# Design review: a nanobody against a Ref family nuclease

The starting design was a 112-residue nanobody (VHH) set against a Ref family recombination enhancement nuclease from Alphaproteobacteria, possibly just one domain of that protein.

Target: MNKPLRRTPMRRKSKKRAAREASPEGREDAEYLAKVHNLPCVICEGFGMTQNSPTEAHHVKSGRFGKDRTPDKMAIPLCHSHHNKLRPYPGDEDKIGYHNAQATWESLYGEDHEYSAATRDRIERMMF

Starting nanobody: EVQLVESGGGLVQAGGSLRLSCVASGIDVSSSVMAWYRQPPGNERDWVATISRDRTFYADSVKGRFTVSRDNAKNTLYLQMNSLEPEDTATYYCWDLGSLIWGQGTLVTVSS

A model of the two together, with the target as the first chain:
């Protein structure tokens, strides 16, 4: 019998994280990330490539300083093959995943933070 | 507000050259990810070239013949087209990744 034990919604997130997620800012950030997942990969679209893998949200690394993680509104849409290439997709043999080879990715496509403003502009234009 | 205005299209003989311009306002061309697309008569838009910072990328059909550049002082993106072929006949569009703004296009007709 491998049916998982059913649990009530008592999740093991911290009280600080739960309070943030319930805030208006936290809900805005979650909506933003959801919209990022629905955008085309900025590398595929910006460089004339066919997108063959699903879009993932990538929190940019090159703009990070200090103790804070990258804000959700700095995230950019990358397809799996350009983000963290863990499985092959036909037609993506020459695509480089950011987390697989960051230096190579940056030499091919520029720095990841360069796409955050463009992504944010797109999402804000969608929110009529 | 972002506006992109293409110019420089026209009628040219096969083997000839043209330079297209895309004058931008509302964005800074020097820091934008921008592209040239073209739409041949009766067909879909095809990607031509992309510029990101100091790197340029080209569709196979135009490599070695087309060059993208920009003049930051004029906030203008260029497409230099050499060795033109009849298959290059299209309306050419400038495009900005962030704003999703397209220009109105400039028609290039290459006659044999």
């Amino acid at each position: 019998m491998n049916k998982p034990l059913r649990r009530t919604p008592m999740r093991r997130k911290s009280k600080k994280r739960a309070a943030r997620e319930a805030s208006p800012e936290g809900r805005e950030d979650a909506e933003y990330l959801a919209k990022v997942h629905n955008l085309p990969c900025v590398i595929c679209e910006g460089f004339g490539m066919t997108q063959n893998s699903p879009t993932e949200a990538h929190h940019v690394k090159s703009g990070r300083f200090g103790k804070d993680r990258t804000p959700d509104k700095m995230a950019i849409p990358l397809c799996h093959s350009h983000h963290n290439k863990l499985r092959p997709y036909p037609g993506d043999e020459d695509k480089i995943g950011y987390h697989n080879a960051q230096a190579t990715w940056e030499s091919l496509y520029g720095e990841d933070h360069e796409y955050s403003a463009a992504t944010r502009d797109r999402i804000e234009r969608m929110m009529f | 507000e972002v506006q992109l205005v293409e110019s420089g299209g026209g009628l040219v003989q096969a083997g000839g050259s043209l330079r297209l311009s895309c004058v931008a306002s509302g964005i800074d061309v020097s820091s934008s990810v921008m592209a040239w697309y073209r739409q041949p008569p009766g067909n879909e838009r095809d990607w031509v070239a992309t510029i990101s910072r100091d790197r340029t990328f080209y569709a196979d059909s135009v490599k070695g013949r087309f060059t993208v550049s920009r003049d930051n002082a004029k906030n203008t993106l260029y497409l230099q087209m050499n060795s033109l072929e009849p298959e290059d006949t299209a309306t050419y569009y400038c495009w900005d990744l962030g704003s999703l703004i397209w220009g109105q296009g400039t028609l290039v007709t290459v006659s044999s």

Residues are numbered sequentially along each chain, not by an antibody scheme. All structures and binding effects here, however believable, were computed rather than measured.

The nanobody's Y37, W47, T50 and W95 gathered around target residues E45 to G48, with Y37 and T50 hydrogen-bonding to the backbone. In CDR2, F57 lay against target F47 and L108, R55 bonded to the backbone of target S107, and R53 formed salt bridges with target E111 and E114. The binder's V33 and L97 rested on target Y115, while L97 and L100 reached target R122.

Each candidate was compared with the parent, the best design up to that point.

## T50F, S99E and L100W

With T50F in CDR2 and S99E and L100W in CDR3, computed binding went down sharply. No reliable pose emerged. Phenylalanine could not supply T50's side-chain hydrogen bond to the backbone of target G46, a possible cause, though the other edits may have contributed.

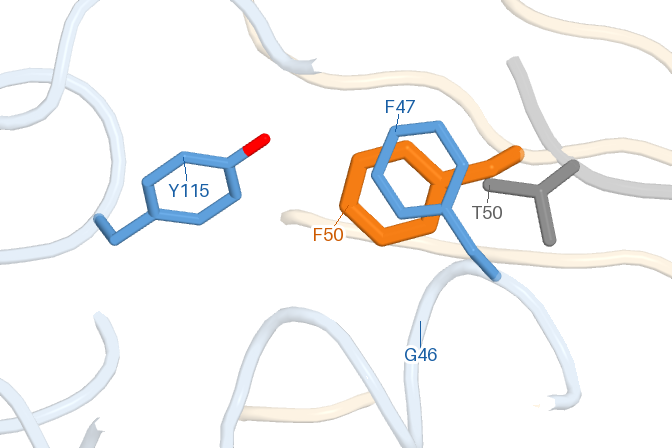
T50F beside target G46, F47 and Y115, with the old side chain gray, the new one orange and the target's residues blue. In every panel, a dashed line is a polar contact in that particular model; some don't hold up in repeat predictions, and the text doesn't count them.

## V33L and F57P

Pairing V33L in CDR1 with F57P in CDR2 ranked far lower, and the binder's placement became uncertain. Leucine added bulk where valine had met target Y115. Proline removed the aromatic ring from target F47 and L108 and may also have strained the binder's backbone.

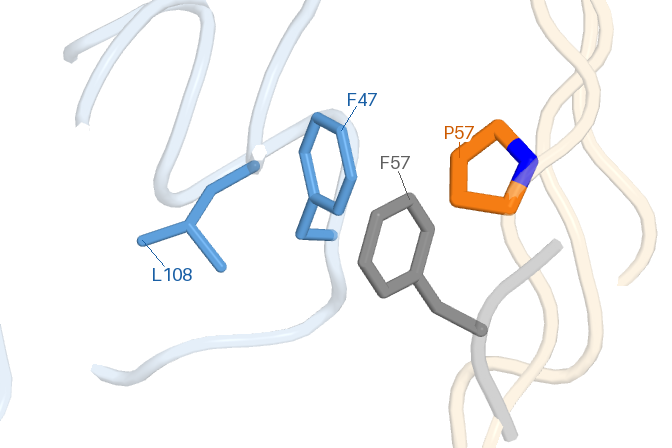
F57P with target F47 and L108.

## S52D and W95L

The candidate carrying S52D in CDR2 and W95L in CDR3 scored far below the parent, without a dependable pose. Aspartate brought a negative charge to a position near target E114, and leucine offered less surface than the tryptophan that had covered target E45 and G46. Either could have hurt.

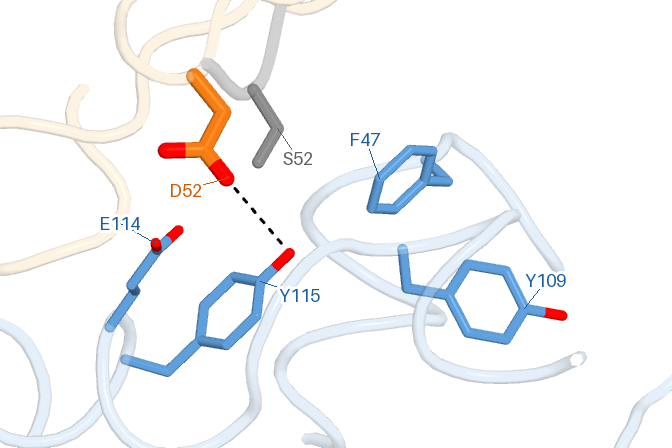
S52D among target F47, Y109, E114 and Y115.

## S52F

S52F alone was predicted to bind much more weakly. The serine had only grazed target F47, Y109, E114 and Y115. A ring may have fitted poorly there in this parent's arrangement, but the model gave no trustworthy pose to confirm it.

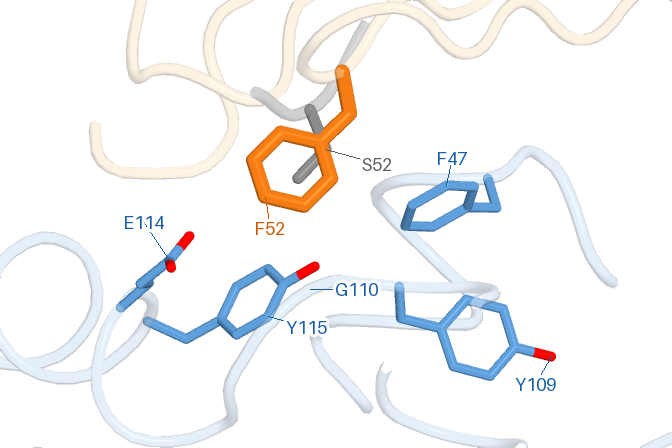
S52F near target F47, Y109 and Y115.

## S52K, F57W and L97E

Computed binding fell steeply with S52K, F57W and L97E together. Both CDR2 positions grew, and glutamate put a charge where the CDR3 leucine had leaned on target Y115. The complex could not be modelled confidently, and no single edit could be blamed.

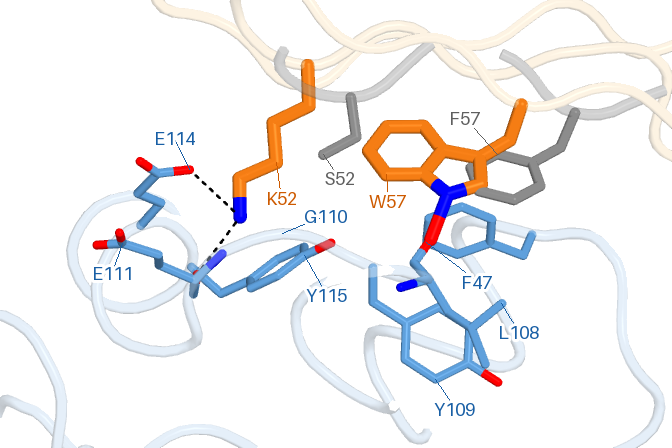
F57W and S52K with target F47, L108, Y109 and E114.

## F57S

On its own, F57S ranked lower and left the pose in doubt. A small polar serine probably could not replace the phenylalanine's hydrophobic cover over target F47 and L108.

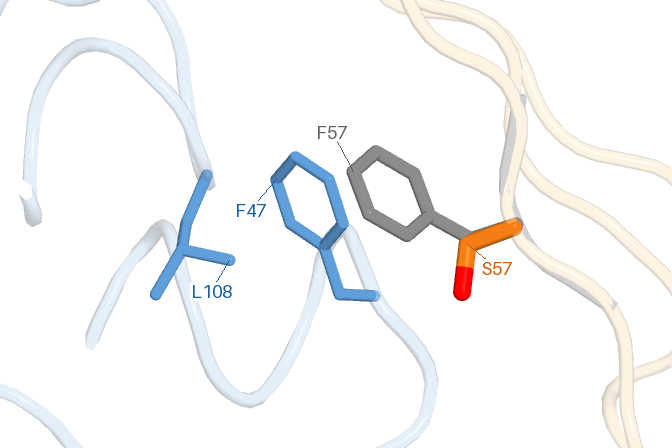
F57S laid onto the parent's pose, beside target F47 and L108.

## F57M

F57M scored about level with the parent, which stayed in place. Methionine kept the contact with target F47 but gave up L108, while the binder's L97 picked up target V42. A sizeable nonpolar side chain seemed adequate here even without a ring.

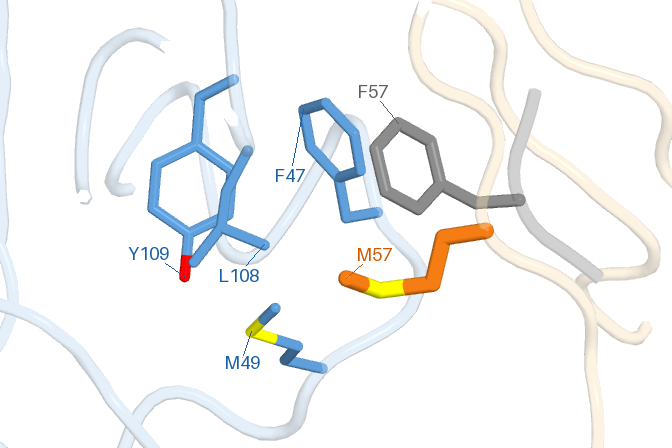
F57M with target F47, M49 and L108.

## T50S, S52A and W95R

The combination of T50S, S52A and W95R ranked far lower, and no convincing pose was found. Serine kept a hydroxyl at position 50 but lacked threonine's methyl group, and alanine removed the hydroxyl at 52. The most drastic change put a flexible cation in place of the ring over target E45 and G46, though its effect was not isolated.

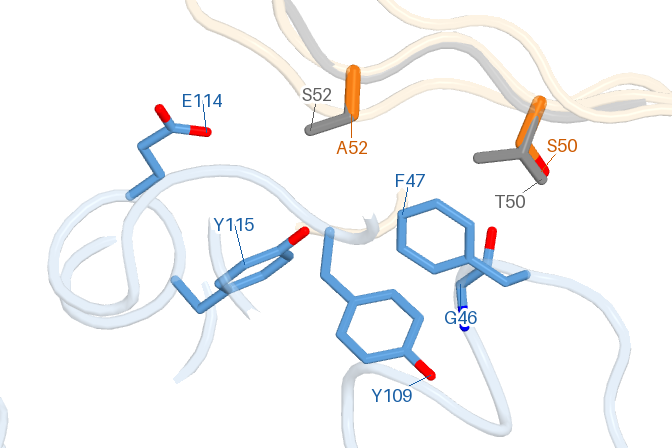
S52A and T50S laid onto the parent's pose, near target G46, F47 and Y115.

## L97V

Computed binding went down with L97V alone. Leucine had packed against target Y115 and made a backbone hydrogen bond to target R122. The shorter valine may have lacked the reach in this CDR3, although its position could not be established.

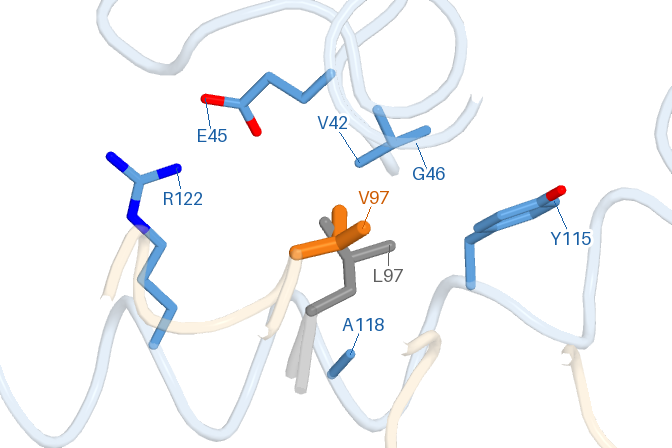
L97V with target V42, Y115 and R122.

## V33R, R55K and G98H

Together, V33R, R55K and G98H scored below the parent. R33 formed a salt bridge with target E114 and a hydrogen bond to Y115, and H98 bonded to the target backbone at E114 and A118. However, K55 lost arginine's bond to target S107, the binder's R53 lost target E111, and L97 left target Y115. The new polar contacts apparently did not repay those losses.

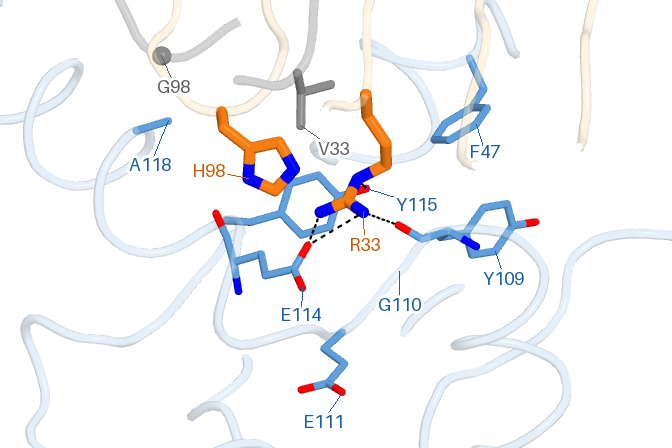
V33R and G98H with target E114, Y115 and A118.

## G98L and L100R

The CDR3 pair G98L and L100R was predicted to bind more weakly. L98 reached target E114, where glycine had made little contact with anything. R100 gained a salt bridge to target E45 but stayed against target R122, so repulsion between the arginines may have outweighed the gain.

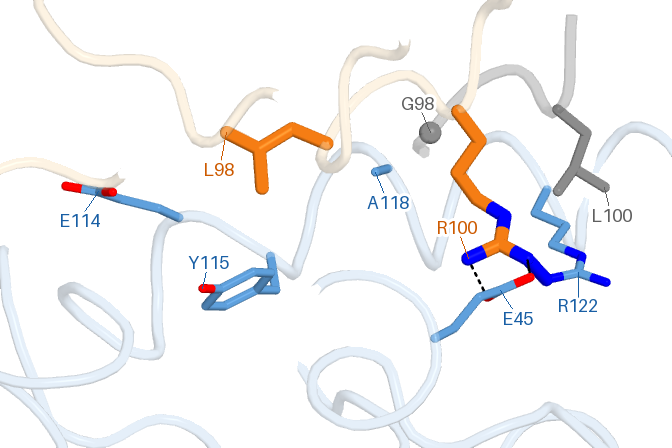
L100R and G98L with target E45, E114 and R122.

## T50V, R55N and S99L

T50V, R55N and S99L sent computed binding far down and gave no credible pose. Valine resembles threonine but lacks the hydroxyl to bond with target G46, and asparagine may have been too short to reach target S107. S99 had only brushed target R125, so the CDR2 edits were likelier, though unproven, causes.

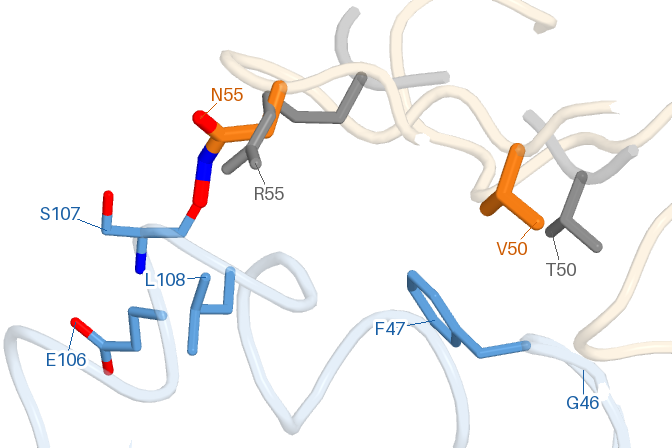
R55N and T50V with target G46, F47, S107 and L108.

## L97I

L97I left the ranking essentially unchanged and was not carried forward. Isoleucine held on to target Y115 and added V42, but the backbone bond to target R122 disappeared, which suggested an even trade.

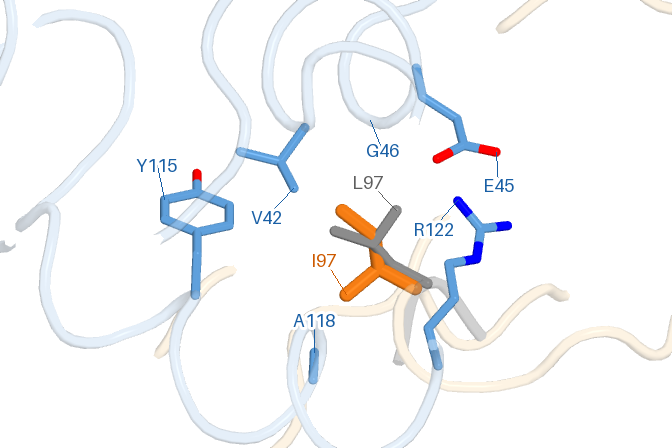
L97I with target V42, Y115 and R122.

## F57W

F57W by itself ranked higher and became the parent. Tryptophan stayed on target F47, extended to Y109 and G110, and hydrogen-bonded to the backbone of L108. Its broad ring and NH donor plausibly suited a patch mixing hydrophobic side chains with exposed backbone.

Elsewhere, the binder's L97 moved from target Y115 to V42, and G98 gained a backbone bond to target R122. The improvement came even though R53 lost target E111 and the binder's D54 approached the like-charged target E114. The earlier setback involving F57W therefore probably arose from S52K, L97E or their combination with it.

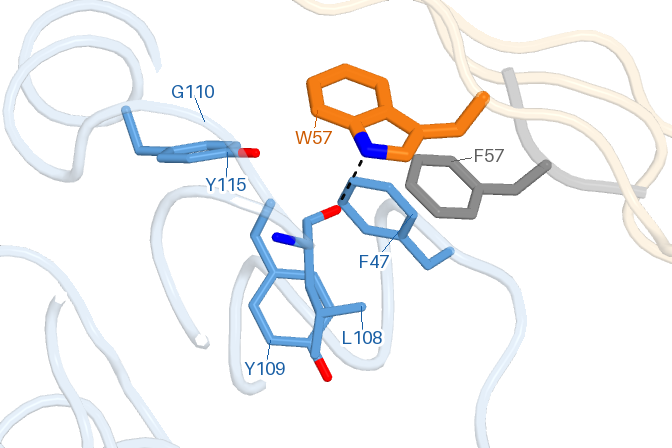
F57W with target F47, L108, Y109 and G110.

## L97V, G98F and S99R

Computed binding went up with L97V, G98F and S99R, and all were carried forward. The pose shifted. F98 lay across target G110, E114 and Y115, while V97 settled on target G46 and R99 scarcely met target A118. The backbone bonds from positions 97 and 98 to target R122 were gone. The binder's V33 switched from target Y115 to F47, and S52 engaged target F47 and the L108 backbone.

The new ring may have supplied packing that made a shorter residue acceptable at 97, where valine alone had ranked lower. No candidate tested F98 separately.

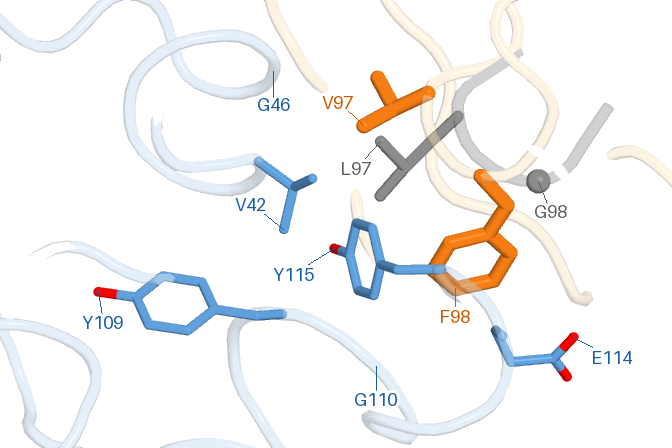
G98F and L97V, with the old binder laid onto the new pose, near target G46, G110, E114 and Y115.

## F98K, R99M and L100V

Applied to that parent, F98K, R99M and L100V scored far lower, and the pose became unreliable. Positions 99 and 100 had touched only target A118, so losing the ring against target E114 and Y115 was the leading suspect. Any attraction between lysine and E114 was not enough to rescue the candidate.

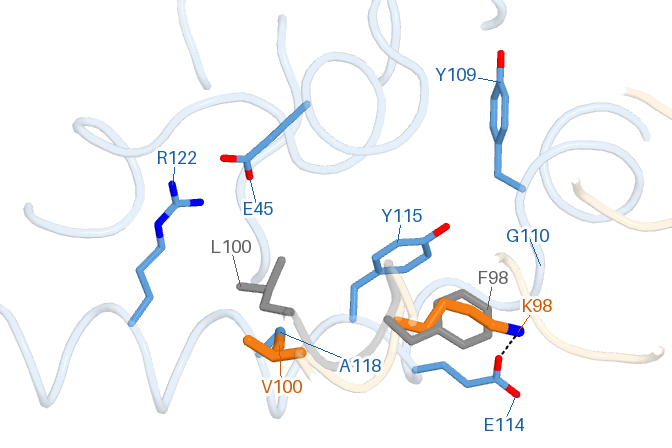
F98K and L100V with target E114, Y115 and A118.

## S52Y and L100G

S52Y with L100G was predicted to bind more tightly, and both edits were kept. Tyrosine exchanged serine's contact with target F47 and bond to L108 for packing along target L108, Y109 and G110. G100 largely let go of target A118. The binder's R53 gained a bond to the target S107 backbone and V97 reached target Y115, while W57 left target L108 and F98 left target G110.

The contacts pointed toward tyrosine as the source of the gain, but the edits were not separated. The contrast with S52F could reflect the shifted pose, the hydroxyl or the accompanying glycine.

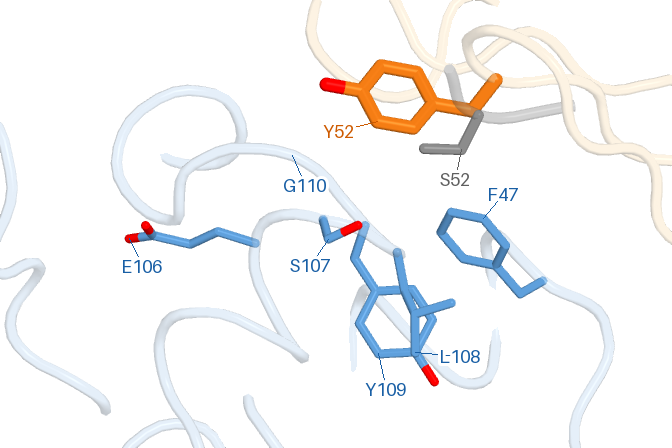
S52Y with target L108, Y109 and G110.

## The resulting design

The best design overall carried S52Y, F57W, L97V, G98F, S99R and L100G. It ranked far above the start, with a confidently predicted interface.

Final nanobody: EVQLVESGGGLVQAGGSLRLSCVASGIDVSSSVMAWYRQPPGNERDWVATIYRDRTWYADSVKGRFTVSRDNAKNTLYLQMNSLEPEDTATYYCWDVFRGIWGQGTLVTVSS

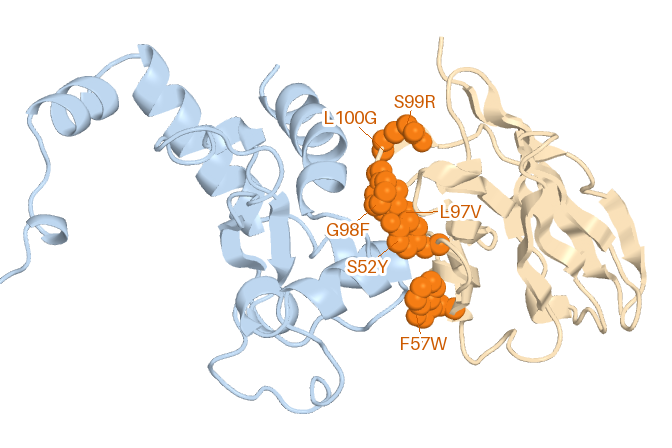
The final complex, with the target pale blue, the binder pale orange and the side chains that differ from the start as orange spheres.

## What this target wants from a binder

The predictions favored nonpolar cover for target F47, provided by the binder's V33, W47, T50 and W57. At position 57, tryptophan did best, methionine matched phenylalanine, and serine fell short. Hydrogen bonds from the binder's Y37 and T50 to the backbone of target E45 and G46 were present in both the starting and final models, as was W95 against E45. These look worth preserving, although Y37 was never edited and positions 50 and 95 changed only alongside others.

In the final pose, the predictions also favored aromatic rings at 52, along target L108 to G110, and at 98, against target E114 and Y115, with a compact hydrophobic residue at 97. The binder's R53 and R55 met target S107 and L108, while positions 99 and 100 contributed little contact.

The computed results argued against giving up packing to gain salt bridges, and against placing a positive charge beside target R122. They also cautioned against judging an edit outside its context, since valine at 97 and a ring at 52 each ranked lower alone in the starting design, yet both featured in the best one.